An arginine on a helix of the target, an archaeal ArnR1-like winged helix-turn-helix domain-containing protein, stands out at this binding site. The starting antibody Fv surrounds it with acidic side chains from both its heavy and light chains.

Target sequence: MGEIEKDIARFILRKLVRHRIWMHKHTSIHNLPKCLPDYLKSKKEVRKVIEALLKDGFLLSKPTNYGLEVSLNIEKKKEIEKIIEGNSL

Starting design: VH: QVQLVQSGAEVKKPGASVKVSCKASGYISTNDKINWMRQAPGQGLEWMGWILLNGGFPKYADKFQGRVTFTLDTSISTAYMELSRLRSDDTAVYYCARADNSDDGLDYWGQGTLVTVSS VL: DVVMTQSPLSLPVTLGQPASISCRSSQSVKDLEDVDELHWYLQKPGQSPQLLIYKVSNRFSGVPDRFSGSGSGTDFTLKISRVEAEDVGVYYCMQDTDDPYTFGQGTKLEIK

This is the structural model for those sequences.
């Protein structure tokens, strides 16, 4: 994962942690880029980062009639905290 | 209207480096990317990576990681691709092309730059 | 890497007749929002590629309506309802869902 993708991942995870979006609590993937700095708002790259976070198990998905929703996986809490602190991805 | 104009043809020896420029004009957003592709003679297209115009952040295809560098000079609206340690199989036409933030494909292409690597 | 396979690789067509080009991907090209990130390009002789169709079926600005695209997931088709002399060249499908972005081998359309 390149430098920009790591920054996107860190911001997304920080946002979800700040808003307490764990397990059964969900938010639309369209809400994730809204607070990103401009250089991180590339729509395609944001989608690719969300896909990687789902594939690696950091996010859980819930399909809805209005699109995909996501939540943080509590089983990955320690790893998520390391990513937010800039220690791992 | 977007226009991409590339630098002229280059002839290089194996082991050398080449730097191809791509000057953009028209309606370019800072969240657009300049993608780089190449096409060996008589063959298909190969993606090399992109550079994001906002901040100059590059993405490289794994095949080229360590040999290619993308840079920007925003003062002259120009992107650069530098390929090092050239081999004869790097002989190709190199293209730049824009991708806008809407993910609607590679909508505007440069005219291409032939790079010939021969001893 | 996602392998894009086009057929046929050579397509001789009589002027005014329809043409059809197939593109198959080795895995789904759908993104998280279920959008197929599959695009078509035409490279006319001696020219750079030009975008024809993006996201399966959307014609790029200035592309005649005789060009249409269809398909989903792994199987895609480009159709030309009536081939004109200006349509000669090599057609490429491309996916940009997964890195690296990959192109099909090309289909050379010629007037016979």
């Amino acid at each position: 994962m390149g430098e920009i993708e790591k920054d996107i991942a860190r911001f997304i995870l920080r946002k979800l942690v700040r808003h307490r979006i764990w397990m059964h609590k969900h938010t639309s993937i369209h809400n994730l880029p809204k607070c990103l700095p401009d250089y991180l708002k590339s729509k395609k790259e944001v989608r690719k980062v969300i896909e990687a976070l789902l594939k690696d198990g950091f996010l859980l998905s819930k399909p809805t009639n209005y699109g995909l929703e996501v939540s943080l996986n509590i089983e990955k809490k320690k790893e998520i905290e390391k990513i937010i602190e800039g220690n791992s991805l | 209207q977007v226009q991409l104009v590339q630098s002229g043809a280059e002839v290089k020896k194996p082991g050398a480096s080449v730097k191809v420029s791509c000057k953009a004009s028209g309606y370019i957003s800072t969240n657009d990317k300049i993608n780089w592709m190449r096409q060996a003679p008589g063959q298909g297209l190969e993606w090399m990576g992109w550079i994001l115009l906002n901040g100059g952040f590059p993405k490289y295809a794994d095949k080229f990681q360590g040999r290619v560098t993308f840079t920007l000079d925003t003062s002259i609206s120009t992107a650069y691709m530098e390929l090092s340690r050239l081999r004869s199989d790097d002989t190709a036409v190199y293209y730049c092309a824009r991708a806008d933030n809407s993910d609607d494909g590679l909508d505007y292409w440069g005219q291409g730059t032939l790079v010939t690597v021969s001893s | 890497d996602v392998v894009m396979t086009q057929s046929p690789l050579s397509l001789p067509v009589t002027l005014g007749q329809p043409a059809s080009i197939s593109c198959r991907s080795s895995q789904s090209v759908k993104d998280l929002e279920d959008v197929d990130e599959l695009h078509w390009y035409l490279q006319k002789p001696g020219q750079s590629p030009q975008l024809l169709i993006y996201k399966v079926s959307n014609r790029f600005s200035g592309v005649p309506d005789r060009f249409s695209g269809s398909g989903s997931g792994t199987d895609f088709t480009l159709k030309i309802s009536r081939v004109e002399a200006e349509d000669v060249g090599v057609y490429y499908c491309m996916q940009d869902t997964d890195d690296p972005y990959t192109f099909g081998q090309g289909t050379k359309l010629e007037i016979k």

Every structure and outcome here is a model's prediction, with nothing measured at the bench. Numbering runs sequentially along each chain, and the arginine is target Arg47.

## Trial 1

Light-chain L32K, in CDR-L1, is predicted to be deleterious. The leucine rests against target Ile50, Glu51 and Leu68, and its backbone hydrogen-bonds to Glu51. The lysine variant has no reliable placement, perhaps because a charge is costly to bury on this largely nonpolar patch. The start remains the working design.

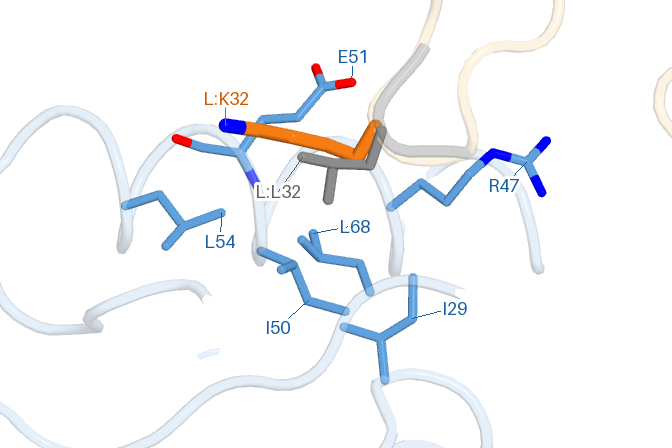
Light-chain L32K is overlaid on the earlier pose near target Ile50, Glu51 and Leu68, with the old side chain gray, the new one orange and target residues blue. The close-ups each come from a single predicted structure, whose polar contacts are dashed; the text goes by what most predictions agree on, which may be fewer bonds.

## Trial 2

Heavy-chain N54G, in CDR-H2, makes binding more likely, by the model, and enters the working design. Asparagine lies against target Tyr39, which glycine only grazes, while heavy-chain Asn101 gains a hydrogen bond to the backbone of target Lys41. Removing the side chain may let the loops settle more comfortably.

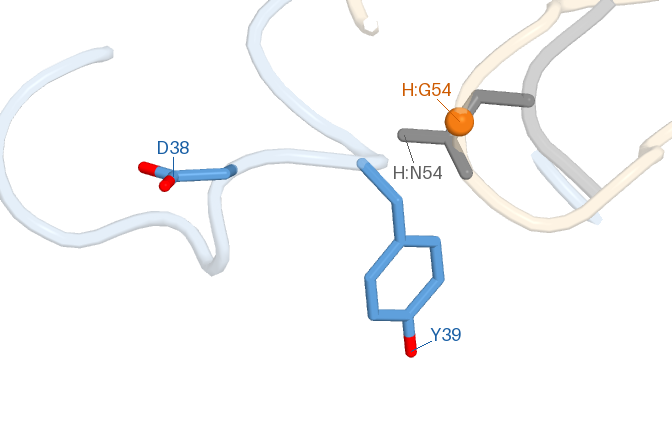
Heavy-chain N54G is shown beside target Asp38 and Tyr39.

## Trial 3

Light-chain L32N is predicted to be strongly deleterious. Leucine, now also touching target Ile29, gives way to a polar residue of similar size, and the model cannot place the variant confidently. Together with L32K, this suggests a need for hydrophobic character.

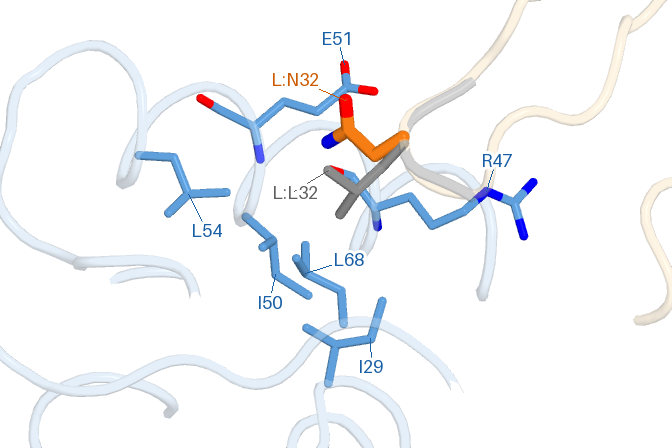
Light-chain L32N is overlaid on the earlier pose among target Ile29, Ile50, Glu51 and Leu68.

## Trial 4

With heavy-chain G54R, the design is far less likely to bind, by the model. No dependable complex emerges. Glycine sits just beside target Tyr39, where there may be no room for a long, charged side chain.

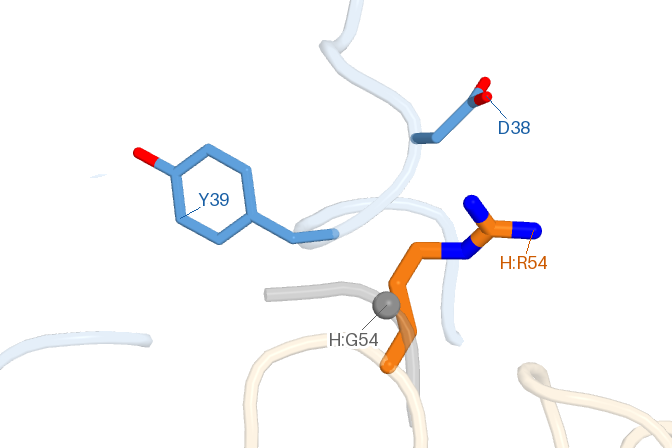
Heavy-chain G54R appears with target Asp38 and Tyr39.

## Trial 5

Light-chain E33D is predicted to be highly deleterious. This CDR-L1 glutamate contacts target Ile29, hydrogen-bonds to His30 and forms a salt bridge with Arg47. Aspartate keeps the charge but is one methylene shorter, so reach probably matters, although the variant's own contacts are uncertain.

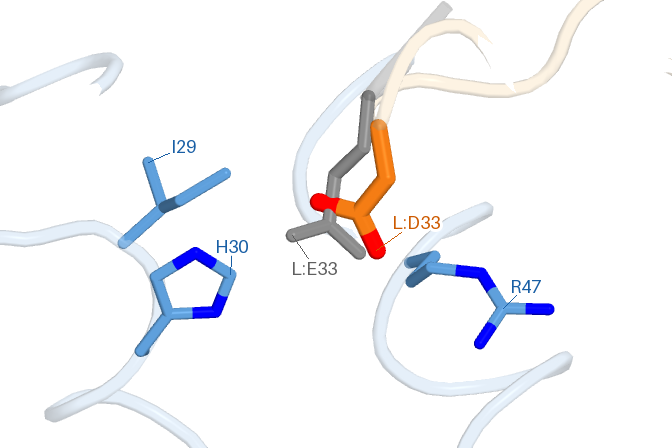
Light-chain E33D is drawn with target Ile29, His30 and Arg47.

## Trial 6

By the model, heavy-chain G55S makes binding much less likely. This CDR-H2 glycine only brushes target Tyr39, so lost contacts hardly explain the result, and the serine variant has no trustworthy pose. The loop may need a backbone shape that glycine adopts most easily.

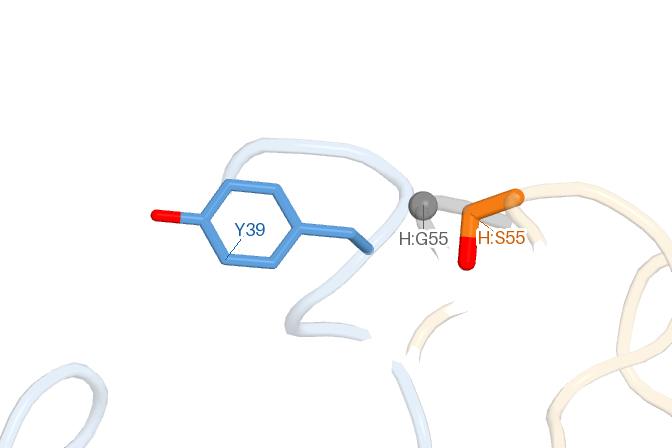
Heavy-chain G55S is shown next to target Tyr39.

## Trial 7

Heavy-chain D103E, in CDR-H3, is predicted to be neutral. Glutamate still leans on target Lys44 but loses aspartate's hydrogen bond to that residue's backbone and its salt bridge to Arg47. The links from heavy-chain Lys33 to target Ser42 and from light-chain Glu37 to target Lys44 also go. The contacts do not explain why this costs so little. Like every neutral change here, it is set aside.

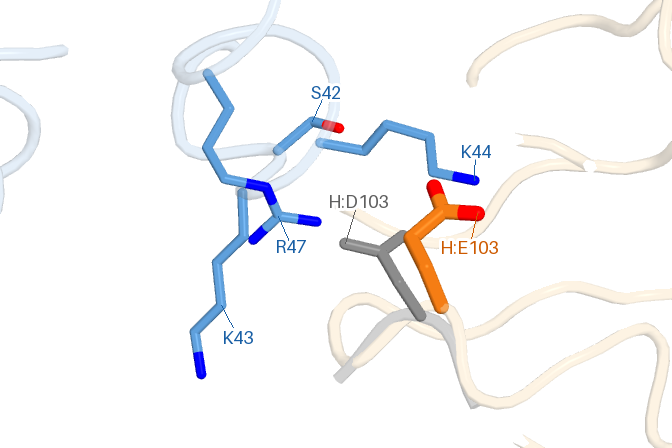
Heavy-chain D103E appears alongside target Ser42, Lys43, Lys44 and Arg47.

## Trial 8

Light-chain D31N leaves the design about as likely to bind, by the model. The CDR-L1 amide stays against target Arg47 but gives up aspartate's salt bridge. The other acidic residues around that arginine may make this charge dispensable.

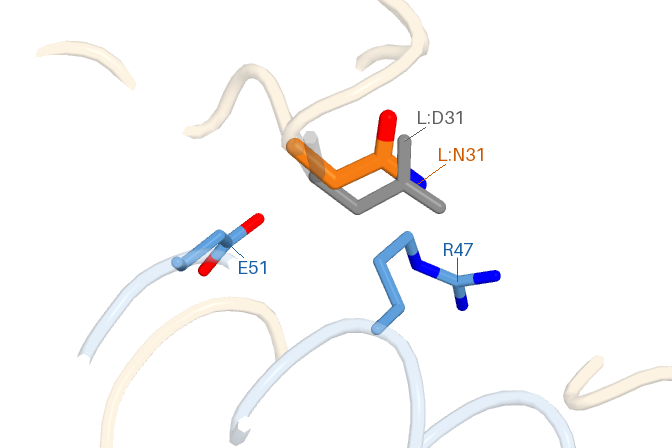
Light-chain D31N is shown with target Arg47 and Glu51.

## Trial 9

Heavy-chain F57Y is predicted to be beneficial and joins the working design. The CDR-H2 phenylalanine contacts target Ile4 and Tyr39. Tyrosine keeps these, extends to Glu3 and Leu40, and hydrogen-bonds to Asp7. A hydroxyl that meets a carboxylate while the ring stays packed plausibly outweighs the loss of the hydrogen bond between heavy-chain Lys33 and target Ser42.

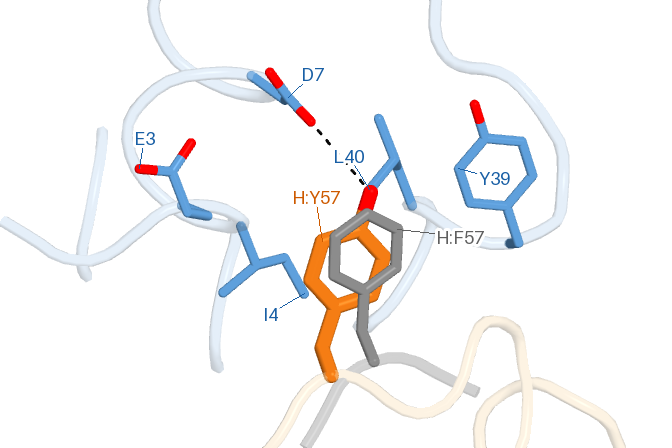
Heavy-chain F57Y sits among target Glu3, Ile4, Asp7, Tyr39 and Leu40.

## Trial 10

Heavy-chain K33D, in CDR-H1, is far less likely to bind, by the model. Lysine lies along target Glu45 and forms a salt bridge with it. The variant cannot be positioned reliably, but reversing the charge would presumably turn attraction into repulsion.

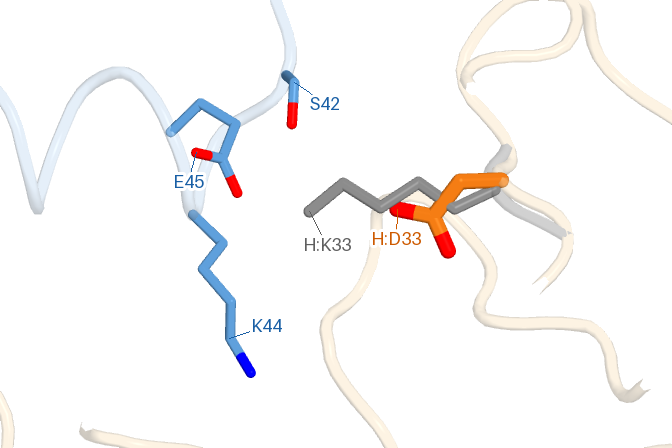
Heavy-chain K33D is overlaid on the earlier pose near target Ser42, Lys44 and Glu45.

## Trial 11

The prediction for heavy-chain T30F is neutral. Threonine at this CDR-H1 position makes no consistent contact, whereas phenylalanine reaches target Asp38. An added contact need not help, and a ring against a charged residue may offer little. Threonine stays.

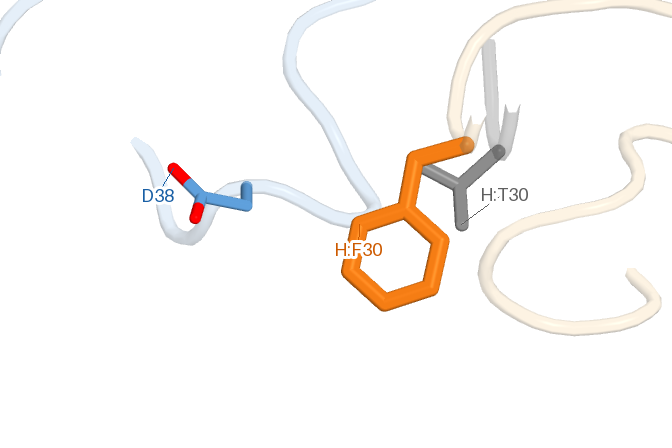
Heavy-chain T30F is drawn beside target Asp38.

## Trial 12

Light-chain Y101R, in CDR-L3, is predicted to be deleterious. Tyrosine only skims target Lys44 and Lys48. Arginine gains a salt bridge to target Glu45 but brings its positive charge close to both lysines. Elsewhere, heavy-chain Lys33 regains its bond to target Ser42 and heavy-chain Leu52 settles against target Tyr39, while light-chain Asp31 loses its packing against target Arg47. Repulsion from the lysines probably outweighs the gains.

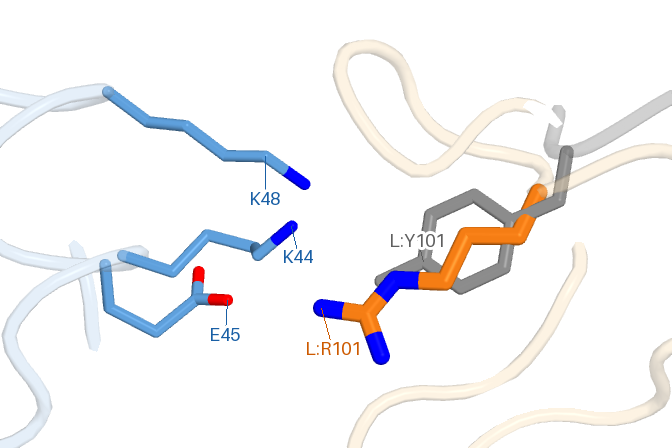
Light-chain Y101R appears with target Lys44, Glu45 and Lys48.

## Trial 13

Heavy-chain Y57L sharply lowers the modelled likelihood of binding. No convincing pose is found, and leucine has neither the hydroxyl for target Asp7 nor the broad ring that covers Ile4 and Tyr39. With F57Y, this suggests that the position needs an aromatic ring and benefits further from a hydroxyl.

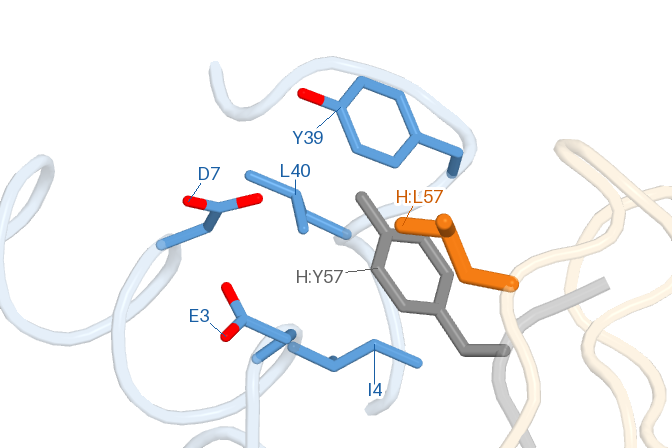
Heavy-chain Y57L is shown among target Ile4, Asp7, Tyr39 and Leu40.

## Trial 14

Heavy-chain K33Y is predicted to be severely deleterious, with the bound arrangement left uncertain. Tyrosine adds no negative charge, so repulsion alone cannot explain the results at this position. Like aspartate, it forfeits the salt bridge to target Glu45, which is the likelier common cause.

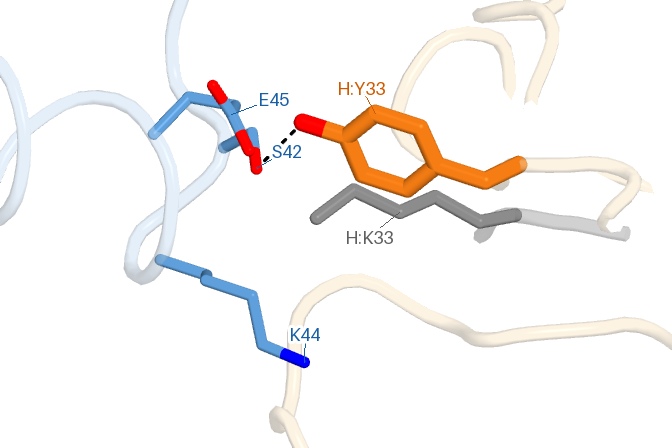
Heavy-chain K33Y is drawn near target Ser42, Lys44 and Glu45.

## Trial 15

Light-chain E37D makes no appreciable difference to predicted binding. This CDR-L1 glutamate pairs with target Arg47, while the shorter aspartate makes no lasting contact. Again, an individual salt bridge to this arginine appears expendable.

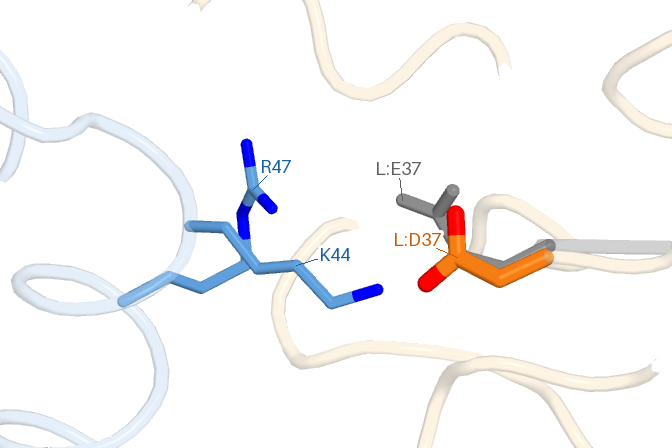
Light-chain E37D appears beside target Lys44 and Arg47.

## Trial 16

Heavy-chain K33F with light-chain E37D/D99S makes binding far less likely, by the model. The original residues form salt bridges to target Glu45, Arg47 and Lys48 respectively, and the variant has no credible placement. Earlier trials make the loss of heavy-chain Lys33 a natural suspect, but this combination cannot apportion the blame.

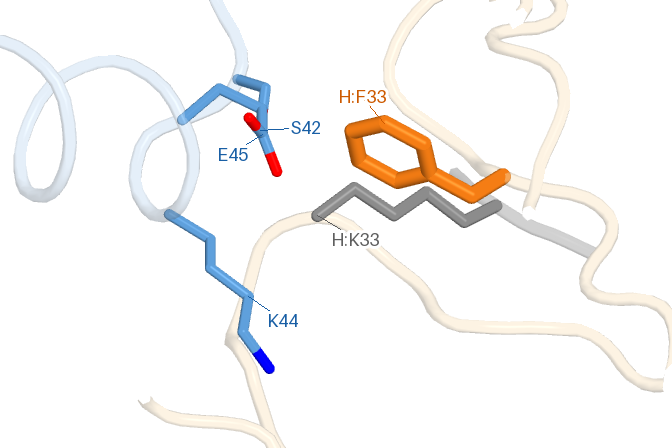
Heavy-chain K33F is shown with target Ser42, Lys44 and Glu45.

## Trial 17

Light-chain D31N, now in a design carrying heavy-chain Tyr57, is again predicted to be neutral. As before, contact with target Arg47 survives without the salt bridge. The working design keeps aspartate.

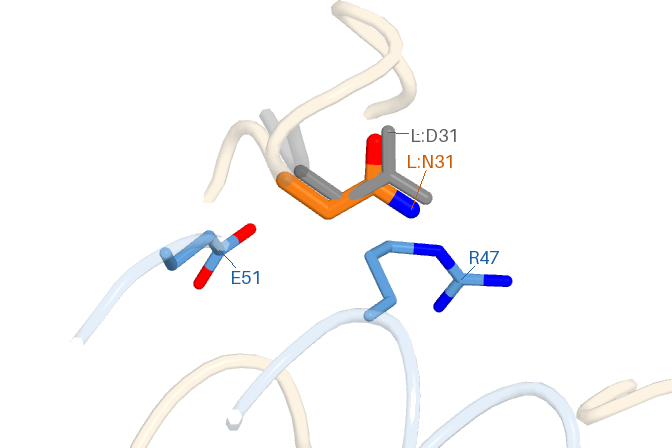
Light-chain D31N is drawn next to target Arg47 and Glu51.

## Trial 18

Heavy-chain T30F/L52Y/D100S is predicted to be beneficial and becomes the working design. In CDR-H2, Leu52 only grazes target Ile4, Tyr39 and Ser42, whereas tyrosine presses against them and hydrogen-bonds to the Tyr39 backbone. Heavy-chain Phe30 reaches target Asp38 and Tyr39, where threonine has no steady hold. Neither aspartate nor serine at CDR-H3 position 100 keeps a target contact, and heavy-chain Asn101 loses its packing against target Lys43. The new tyrosine is an appealing explanation, given that T30F alone is neutral, but no variant separates it from D100S or from a joint effect.

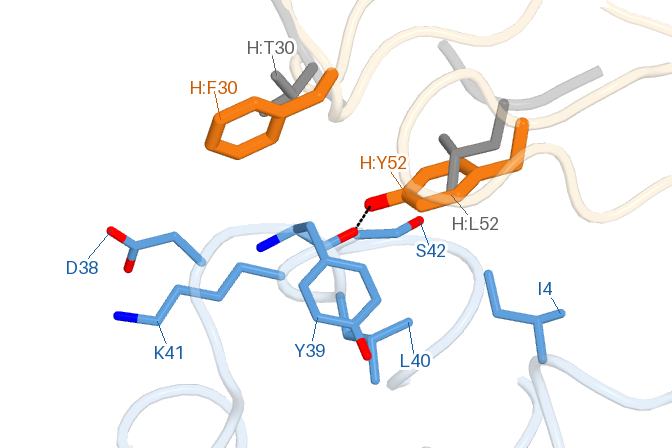
Heavy-chain T30F/L52Y appears among target Ile4, Asp38, Tyr39 and Ser42.

## The resulting design

The best design overall carries heavy-chain T30F/L52Y/N54G/F57Y/D100S with the light chain unchanged. By the model, it is far more likely to bind than the start, though its interface is predicted with only moderate confidence.

Final design: VH: QVQLVQSGAEVKKPGASVKVSCKASGYISFNDKINWMRQAPGQGLEWMGWIYLGGGYPKYADKFQGRVTFTLDTSISTAYMELSRLRSDDTAVYYCARASNSDDGLDYWGQGTLVTVSS VL: DVVMTQSPLSLPVTLGQPASISCRSSQSVKDLEDVDELHWYLQKPGQSPQLLIYKVSNRFSGVPDRFSGSGSGTDFTLKISRVEAEDVGVYYCMQDTDDPYTFGQGTKLEIK

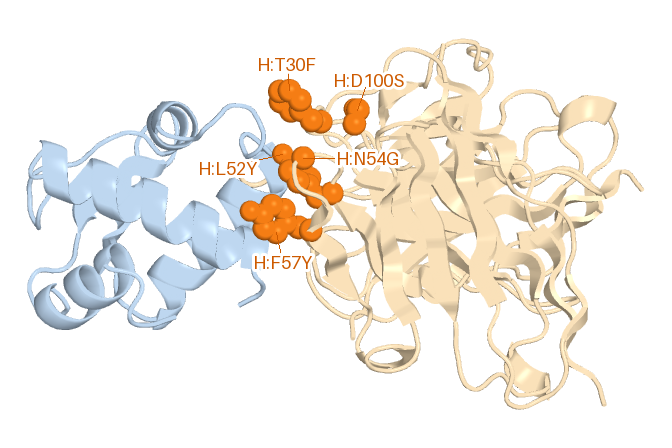
The whole final complex shows the target in pale blue, the binder in pale orange and side chains that differ from the start as orange spheres.

## What this target wants

Around target Ile4 and Tyr39, the predictions favor aromatic side chains that can also hydrogen-bond. Heavy-chain Tyr57, reaching target Asp7, is the clearest case, while heavy-chain Tyr52 and Phe30 are favored only as part of a combination. Heavy-chain positions 54 and 55 do best as glycine among the residues tried.

Along the target's charged helix, they favor heavy-chain Lys33 opposite Glu45 and acidic partners for Lys44, Arg47 and Lys48. The salt bridges to target Arg47 from light-chain positions 31 and 37 and heavy-chain position 103 each seem dispensable singly. Light-chain Glu33, however, appears to need its full length near target His30, and light-chain Leu32 its hydrophobic side chain against target Ile50 and Leu68.

The predictions argue against making that leucine polar, shortening that glutamate, replacing heavy-chain Lys33, removing the ring of heavy-chain Tyr57, enlarging either of those glycines, or placing a positive charge beside target Lys44 and Lys48.